# Side-chain swaps in a nanobody designed against a DUF2087 protein

The target was a DUF2087 domain-containing protein from Tissierellia.

Target sequence, possibly one domain of the protein: MEFNKDKWIKDGMIVNMPKKQKDKYELFVYLASICFDERKYTEKEINEILKKYYADYCYLRRSMVDFRLLKRTDDGSEYFFDKSVLD

Starting nanobody, numbered sequentially like the target: QVQLQESGGGLVQAGGSLRLSCAASGSGVEIFAADWDRQAPGKQRELVATIRPYGGTNYADSVKGRFTISRDNAKNTVYLQMNSLKPEDTAVYYCNALLITGSDSLRNYWGQGTQVTVSS

Co-folded model of the target and the binder:
Amino acid sequence: MEFNKDKWIKDGMIVNMPKKQKDKYELFVYLASICFDERKYTEKEINEILKKYYADYCYLRRSMVDFRLLKRTDDGSEYFFDKSVLD
Amino acid sequence: QVQLQESGGGLVQAGGSLRLSCAASGSGVEIFAADWDRQAPGKQRELVATIRPYGGTNYADSVKGRFTISRDNAKNTVYLQMNSLKPEDTAVYYCNALLITGSDSLRNYWGQGTQVTVSS
Repeated sequence: MEFNKDKWIKDGMIVNMPKKQKDKYELFVYLASICFDERKYTEKEINEILKKYYADYCYLRRSMVDFRLLKRTDDGSEYFFDKSVLD
Repeated sequence: QVQLQESGGGLVQAGGSLRLSCAASGSGVEIFAADWDRQAPGKQRELVATIRPYGGTNYADSVKGRFTISRDNAKNTVYLQMNSLKPEDTAVYYCNALLITGSDSLRNYWGQGTQVTVSS
């Protein structure tokens, strides 16, 4: 089934956070696809990007790690986006 | 309650094949995503293969073309088919799965590990 961002996003902002994990995953895959390139990021860079989309950008960042859309070093010094998650 | 159980490890000669299984058990549990990792003695754990919720897969360079990750949703099981095995593939293999529980919670689980030994 095709992802419909309009359920969750209005004027470039998440206005409805999905309740179900599968709906969250689809939204966060979409968001990662428009936010990130295949490179290393600092936590500050991730935060600055994500804050454009949701006030609780720390929740977004943690959720993207939990869903394996972003990878993080154990000390949190580097974040990685692997575009293969979009395949 | 919620558990991952690996099976299928063992001793095999170089050039041989093994199929590892990782079965998720628990009421209402569903495998959302899974990795196979491995750890050889004295080495750090390394990612071998990944299967994503929509079926996308990725592999470590050392196993590309030889290993295949797959899933059977009816059996709630993820597989690692290992062909053309080399002594370098000797390791404990771990299943690491992201499960959606019956209460719609997302949680990460590890299996206990299964030994694969490839003799020359």

All structures and effects described here came from computation, not from experiment.

## 1. L106V

Swapping leucine for valine in the nanobody's CDR3 gave a mutant that ranked worse than its parent, the best design to that point. L106 had rested against target Q21 and F67, whereas the mutant could not be placed on the target with confidence. The shorter valine may have failed to reach these residues. L106 was retained.

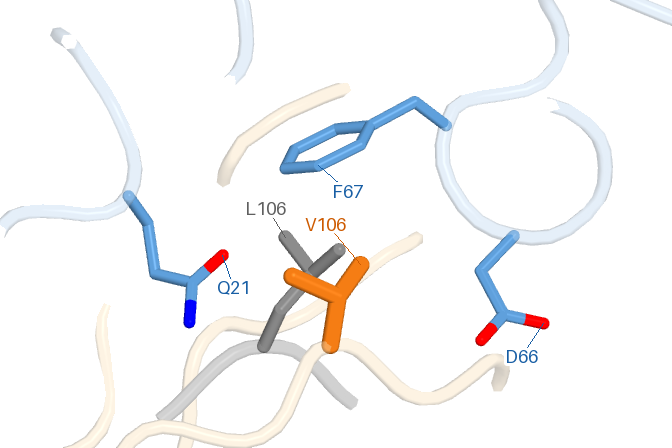
L106V beside target Q21, D66 and F67, with the old side chain in gray, the new one in orange and target residues in blue. The close-ups each come from a single predicted structure, whose polar contacts are dashed; some don't hold up in repeat predictions, and the text doesn't count them.

## 2. P53L

This CDR2 swap was predicted to be neutral. Leucine lay against target Y25, as proline had, suggesting that either nonpolar side chain could cover the ring. Elsewhere, small gains at target Q21 and D66 accompanied the loss of a backbone hydrogen bond from nanobody N96 to target R68. The parent was kept.

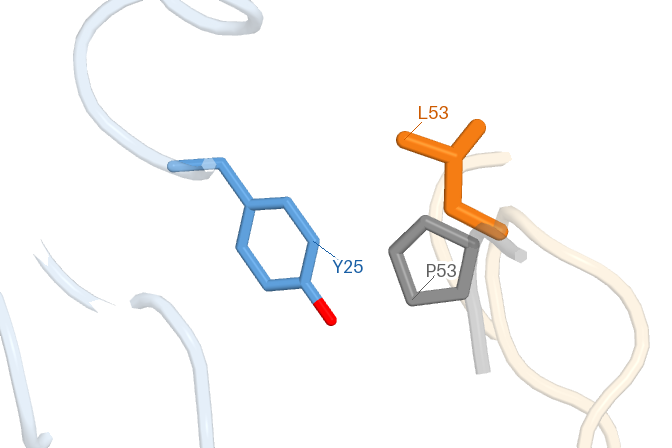
P53L next to target Y25.

## 3. N96D

Replacing asparagine with aspartate in CDR3 was predicted to boost binding. The backbone hydrogen bond to target R68 persisted, while the side-chain hydrogen bond became a salt bridge. Aspartate has nearly the shape of asparagine, so it probably added charge attraction without disturbing the fit. Nanobody D104 also gained contact with target K20 and Q21, and L106 with target D66. This mutant became the parent.

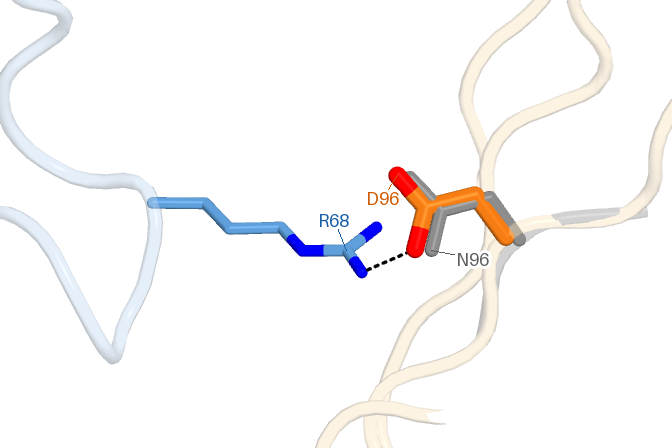
N96D and target R68.

## 4. R52Q

The CDR2 mutant R52Q ranked far worse. Arginine had hydrogen-bonded to the backbone of target S84 and lain against V85. With glutamine, the nanobody adopted a different pose, in which position 52 met target Q21 instead. The long, charged arginine may have helped fix the original orientation, and it was retained.

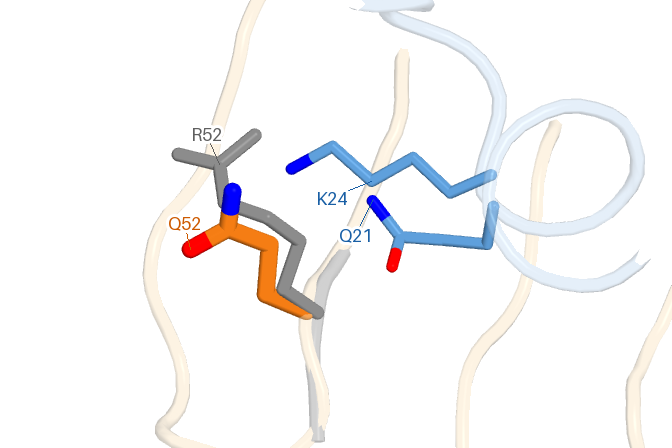
R52Q near target Q21 and K24, with the old nanobody superimposed on the new pose.

## 5. D104Q

Glutamine at this CDR3 position was predicted to be strongly deleterious. It preserved the hydrogen bonding with target Q21 but lost the close fit that aspartate had made against K20 and Q21. The swap also removed a negative charge near target K19 and K20, which may have mattered even without a salt bridge. The parent stood.

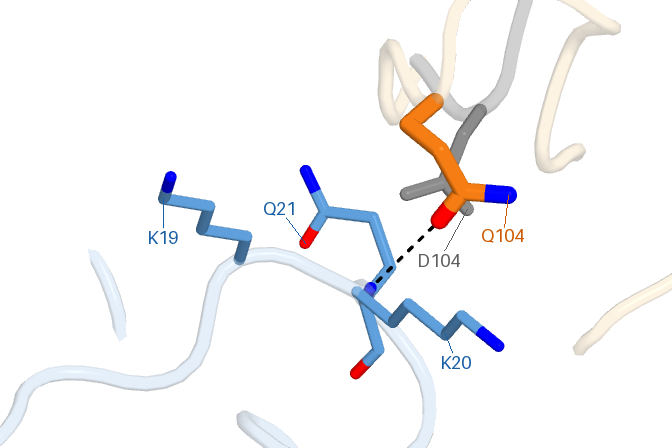
D104Q alongside target K19, K20 and Q21.

## 6. D35P

Introducing proline into CDR1 was predicted to diminish binding sharply. D35 had formed a salt bridge with target R68, and no reliable pose emerged without it. Proline both removes the charge and restricts the backbone, so the two effects could not be separated. D35 stayed.

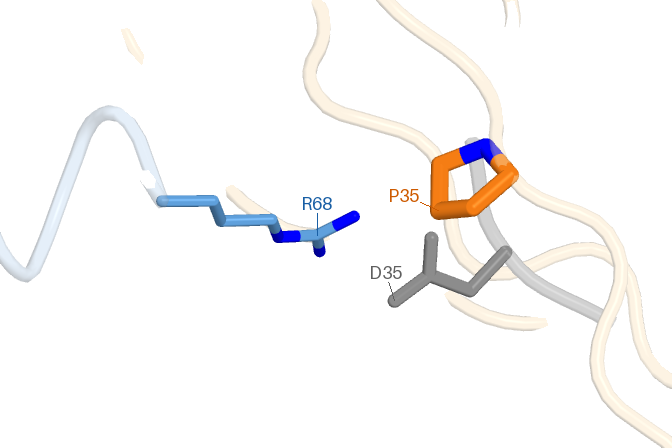
D35P shown with target R68.

## 7. D104S

With serine at CDR3 position 104, the mutant ranked far below the parent. Aspartate had nestled against target K20 and Q21 and hydrogen-bonded to the latter, but the serine mutant's placement was uncertain. Since both a longer and a shorter neutral side chain fared badly, the charge or exact shape of aspartate appeared important. It was kept.

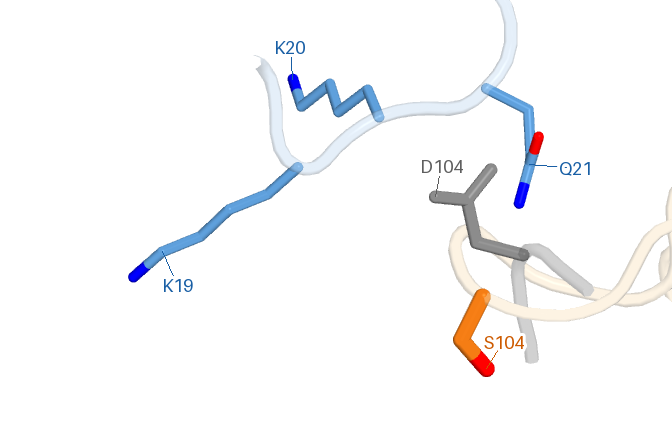
D104S near target K19, K20 and Q21.

## 8. A34W

This CDR1 swap was predicted to be highly deleterious. Alanine had only grazed target R68, and tryptophan found no consistent partner on the target. Nanobody N58 gained contacts with target D82 and S84, evidently without compensating. The large ring may have crowded the nanobody's own structure beside D35. The mutant was discarded.

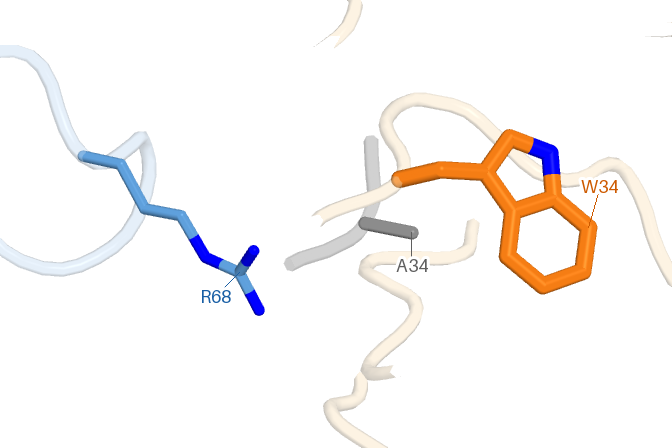
A34W in the vicinity of target R68.

## 9. Y54T

Threonine in place of this CDR2 tyrosine ranked about level with the parent. Y54 had stacked against target Y25 and hydrogen-bonded to E26. T54 instead touched target D87 and hydrogen-bonded to its backbone, while nanobody D104 lost touch with target K20. One polar attachment seemed to substitute for another, so an aromatic ring was apparently dispensable here. The parent was unchanged.

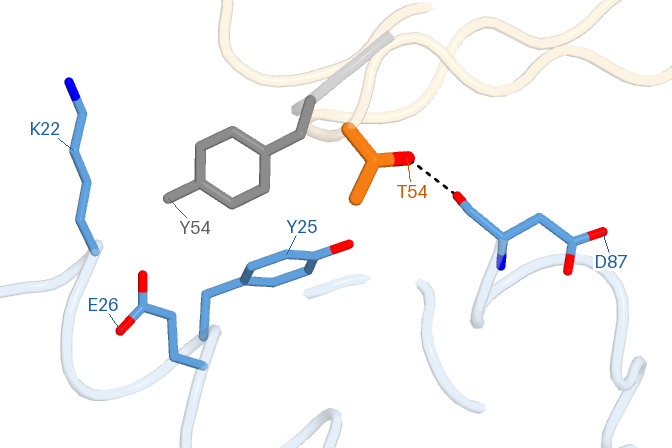
Y54T among target K22, Y25, E26 and D87.

## 10. R52W

Tryptophan at CDR2 position 52 was predicted to diminish binding greatly. The arginine contacts with target S84 and V85 gave way to a complex with no dependable pose. A bulky, rigid ring probably could not imitate the slender arginine and its hydrogen bond to the target backbone. R52 remained.

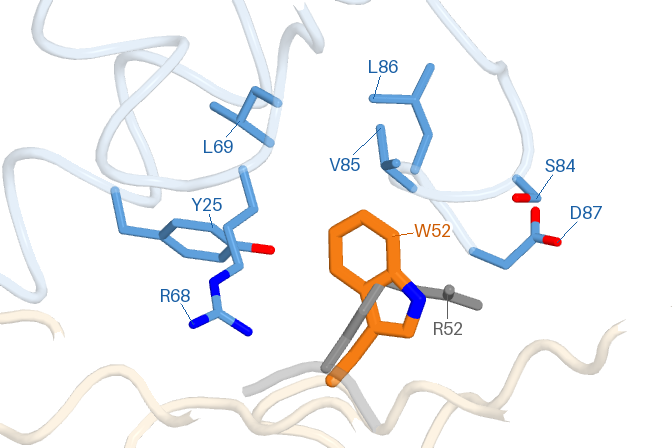
R52W near target Y25, R68, S84 and V85, with the mutant superimposed on the earlier pose.

## 11. L98S

The CDR3 mutant L98S ranked worse. Leucine had lain against target F67, whereas serine hydrogen-bonded to target R68 and the backbone of D66, and the pose shifted. Nanobody CDR1 gained contacts with target Q21, R68 and K71, but E30 lost its salt bridge to target K22, and F32 left K22 and Y25. The new polar contacts apparently did not make up for the lost nonpolar ones. L98 was retained.

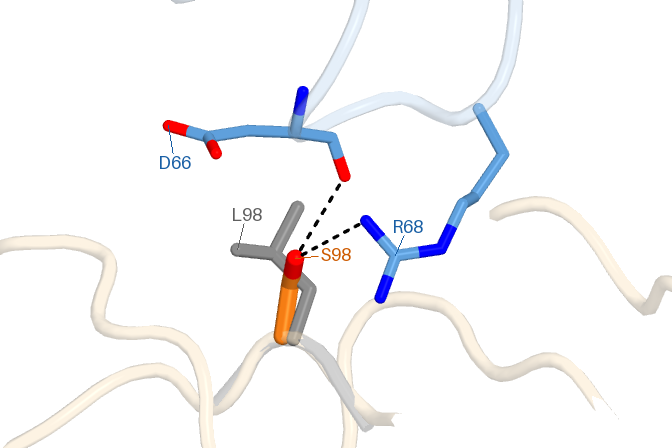
L98S with target D66 and R68, the old nanobody overlaid on the new pose.

## 12. Y54R

Arginine at CDR2 position 54 was predicted to be beneficial. Where tyrosine had touched target Y25 and hydrogen-bonded to E26, arginine formed a salt bridge with E26, lay along V29 and D87, and hydrogen-bonded to the backbone of L86. Its length and broad charged tip seemed well suited to spanning this acidic patch. Although nanobody F32 lost contact with target K22, the mutant became the new parent, carrying both N96D and Y54R.

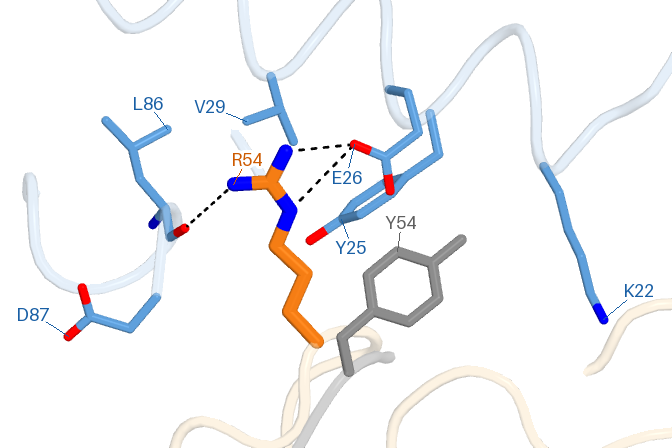
Y54R amid target Y25, E26, V29, L86 and D87.

## 13. R54K

Lysine at the same position ranked worse than the arginine parent. It kept the salt bridge with target E26 and touched Y25, but gave up V29, D87 and the hydrogen bond to the L86 backbone. Positive charge alone therefore seemed insufficient: the branched guanidinium group of arginine can reach more partners at once than the amino group of lysine. R54 stayed.

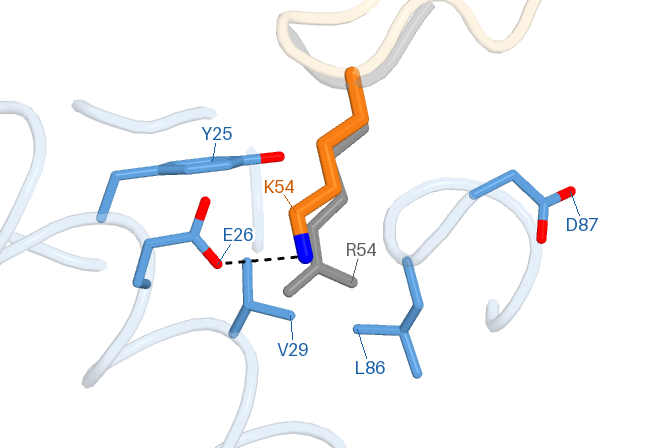
R54K with target Y25, E26, V29, L86 and D87.

## 14. D35E

Lengthening this CDR1 acid was predicted to be neutral. Glutamate preserved the salt bridge to target R68, suggesting that charge mattered more than exact length. A backbone hydrogen bond appeared between nanobody G56 and target D87, while that between nanobody D96 and target R68 disappeared. The swap was not carried forward.

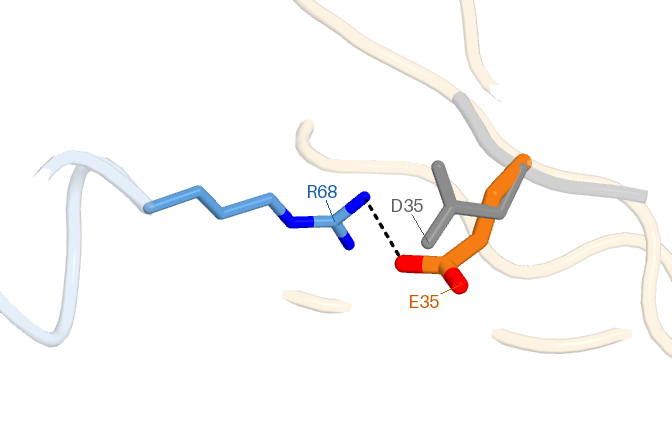
D35E opposite target R68.

## 15. N58Q

The CDR2 mutant N58Q ranked much the same as the parent. Asparagine had scarcely reached target S84, whereas glutamine hydrogen-bonded to D82 and S84, and nanobody R52 gained a hydrogen bond to S84 as well. Such bonds at the rim of an interface may do little more than replace bonds to water. N58 was kept.

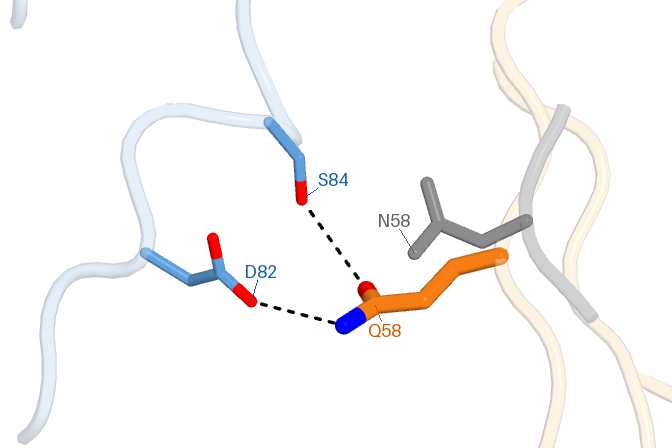
N58Q beside target D82 and S84.

## 16. R54I

Isoleucine at CDR2 position 54 was predicted to diminish binding severely. The arginine contacts with target E26, V29 and L86 vanished, leaving only a glancing touch on D87, and nanobody R52 no longer rested against target S84. Tyrosine, threonine, lysine and arginine had each made a polar bond here, which the purely nonpolar isoleucine side chain could not do. The parent stood.

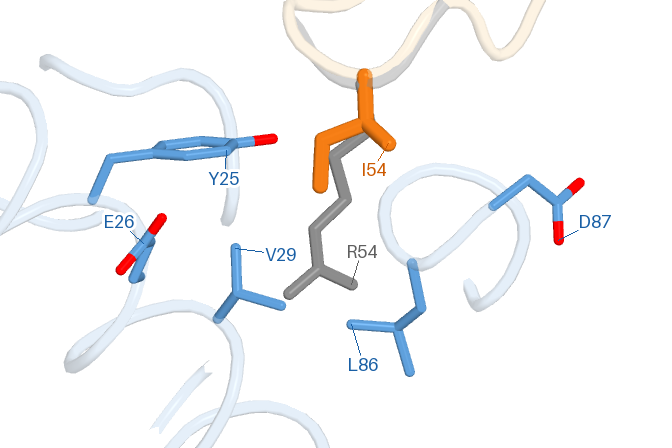
R54I facing target Y25, E26, V29, L86 and D87.

## 17. R52L

Leucine at CDR2 position 52 ranked far worse. The contacts with target S84 and V85, including the hydrogen bond to the S84 backbone, were lost, and leucine met target Q21 in a different pose. Neither an amide, an aromatic ring nor an aliphatic side chain had preserved the original pose, supporting the idea that arginine anchored it. R52 was again retained.

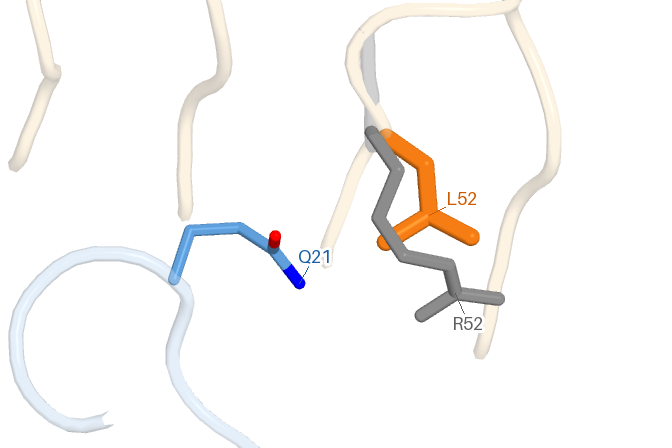
R52L and target Q21, with the old nanobody aligned onto the new pose.

## 18. L98P

Proline at this CDR3 position was predicted to be markedly deleterious. Leucine had touched target F67 and R68, but proline reached only R68, and nanobody D96 lost its backbone hydrogen bond to that residue. As with serine, contact with F67 was gone, and proline may also have distorted the backbone. The mutant was set aside.

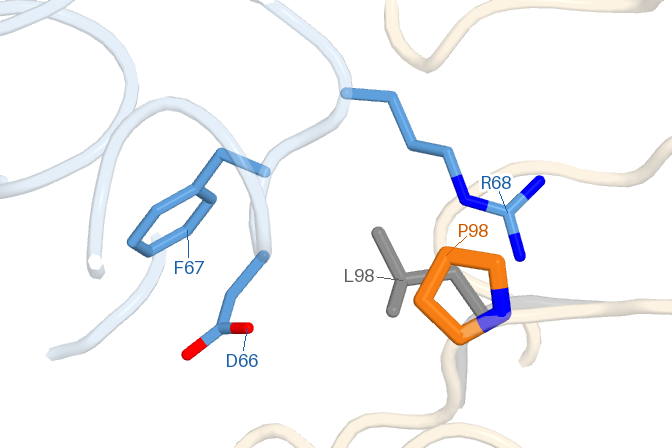
L98P next to target D66, F67 and R68.

## 19. G56R

Replacing this CDR2 glycine with arginine gave a mutant that ranked far worse. Glycine had just brushed target D87, whereas arginine pressed against it and formed a salt bridge. These contacts did not explain the result. The loop may have needed the flexibility of glycine, or the added charge may have sat poorly near nanobody R52 and R54. G56 was kept.

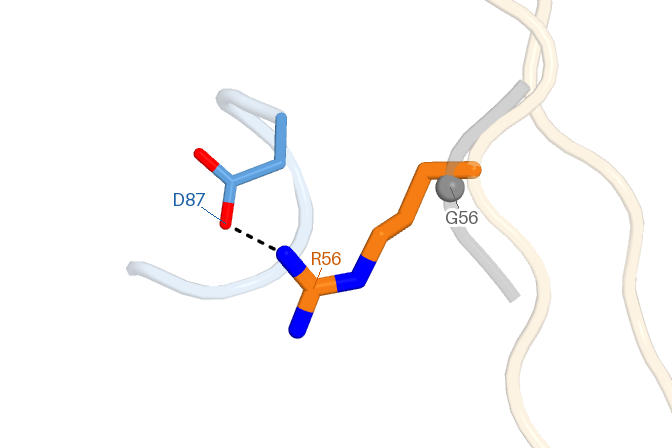
G56R alongside target D87.

## The final design

The best design was mutant 12, which combined N96D and Y54R. It ranked far better than the starting nanobody, although its modelled interface carried only moderate confidence.

Final sequence: QVQLQESGGGLVQAGGSLRLSCAASGSGVEIFAADWDRQAPGKQRELVATIRPRGGTNYADSVKGRFTISRDNAKNTVYLQMNSLKPEDTAVYYCDALLITGSDSLRNYWGQGTQVTVSS

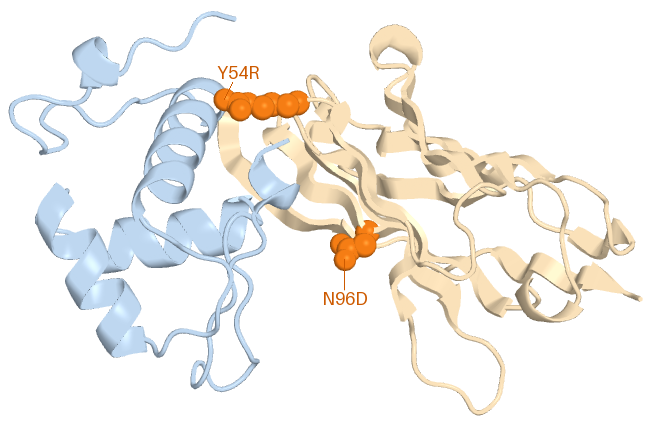
The final complex, with the target in pale blue, the nanobody in pale orange and the side chains changed by N96D and Y54R as orange spheres.

## What the target wants from a binder

The predictions favored complementary charges around a nonpolar patch. Target R68 was best met by acids at nanobody positions 35 and 96, with either aspartate or glutamate serving at 35. The acidic patch at target E26 and D87 favored arginine at nanobody position 54. Arginine was also preferred at 52, against target S84 and V85, and aspartate at 104, beside target Q21 and the neighboring lysines.

Target F67 was best covered by leucines at nanobody positions 98 and 106, while target Y25 accepted proline or leucine at 53. Nanobody E30, F32, I100 and N108 also contacted the target, but were never varied.

The predictions argued against shortening either CDR3 leucine, removing the charge at 52 or 104, placing a purely nonpolar side chain at 54, introducing proline at 35 or 98, and putting bulky residues in place of A34 or G56. An extra hydrogen bond or salt bridge was not enough by itself: the swaps predicted to boost binding both turned an existing hydrogen bond into a salt bridge with the same target residue while preserving the pose.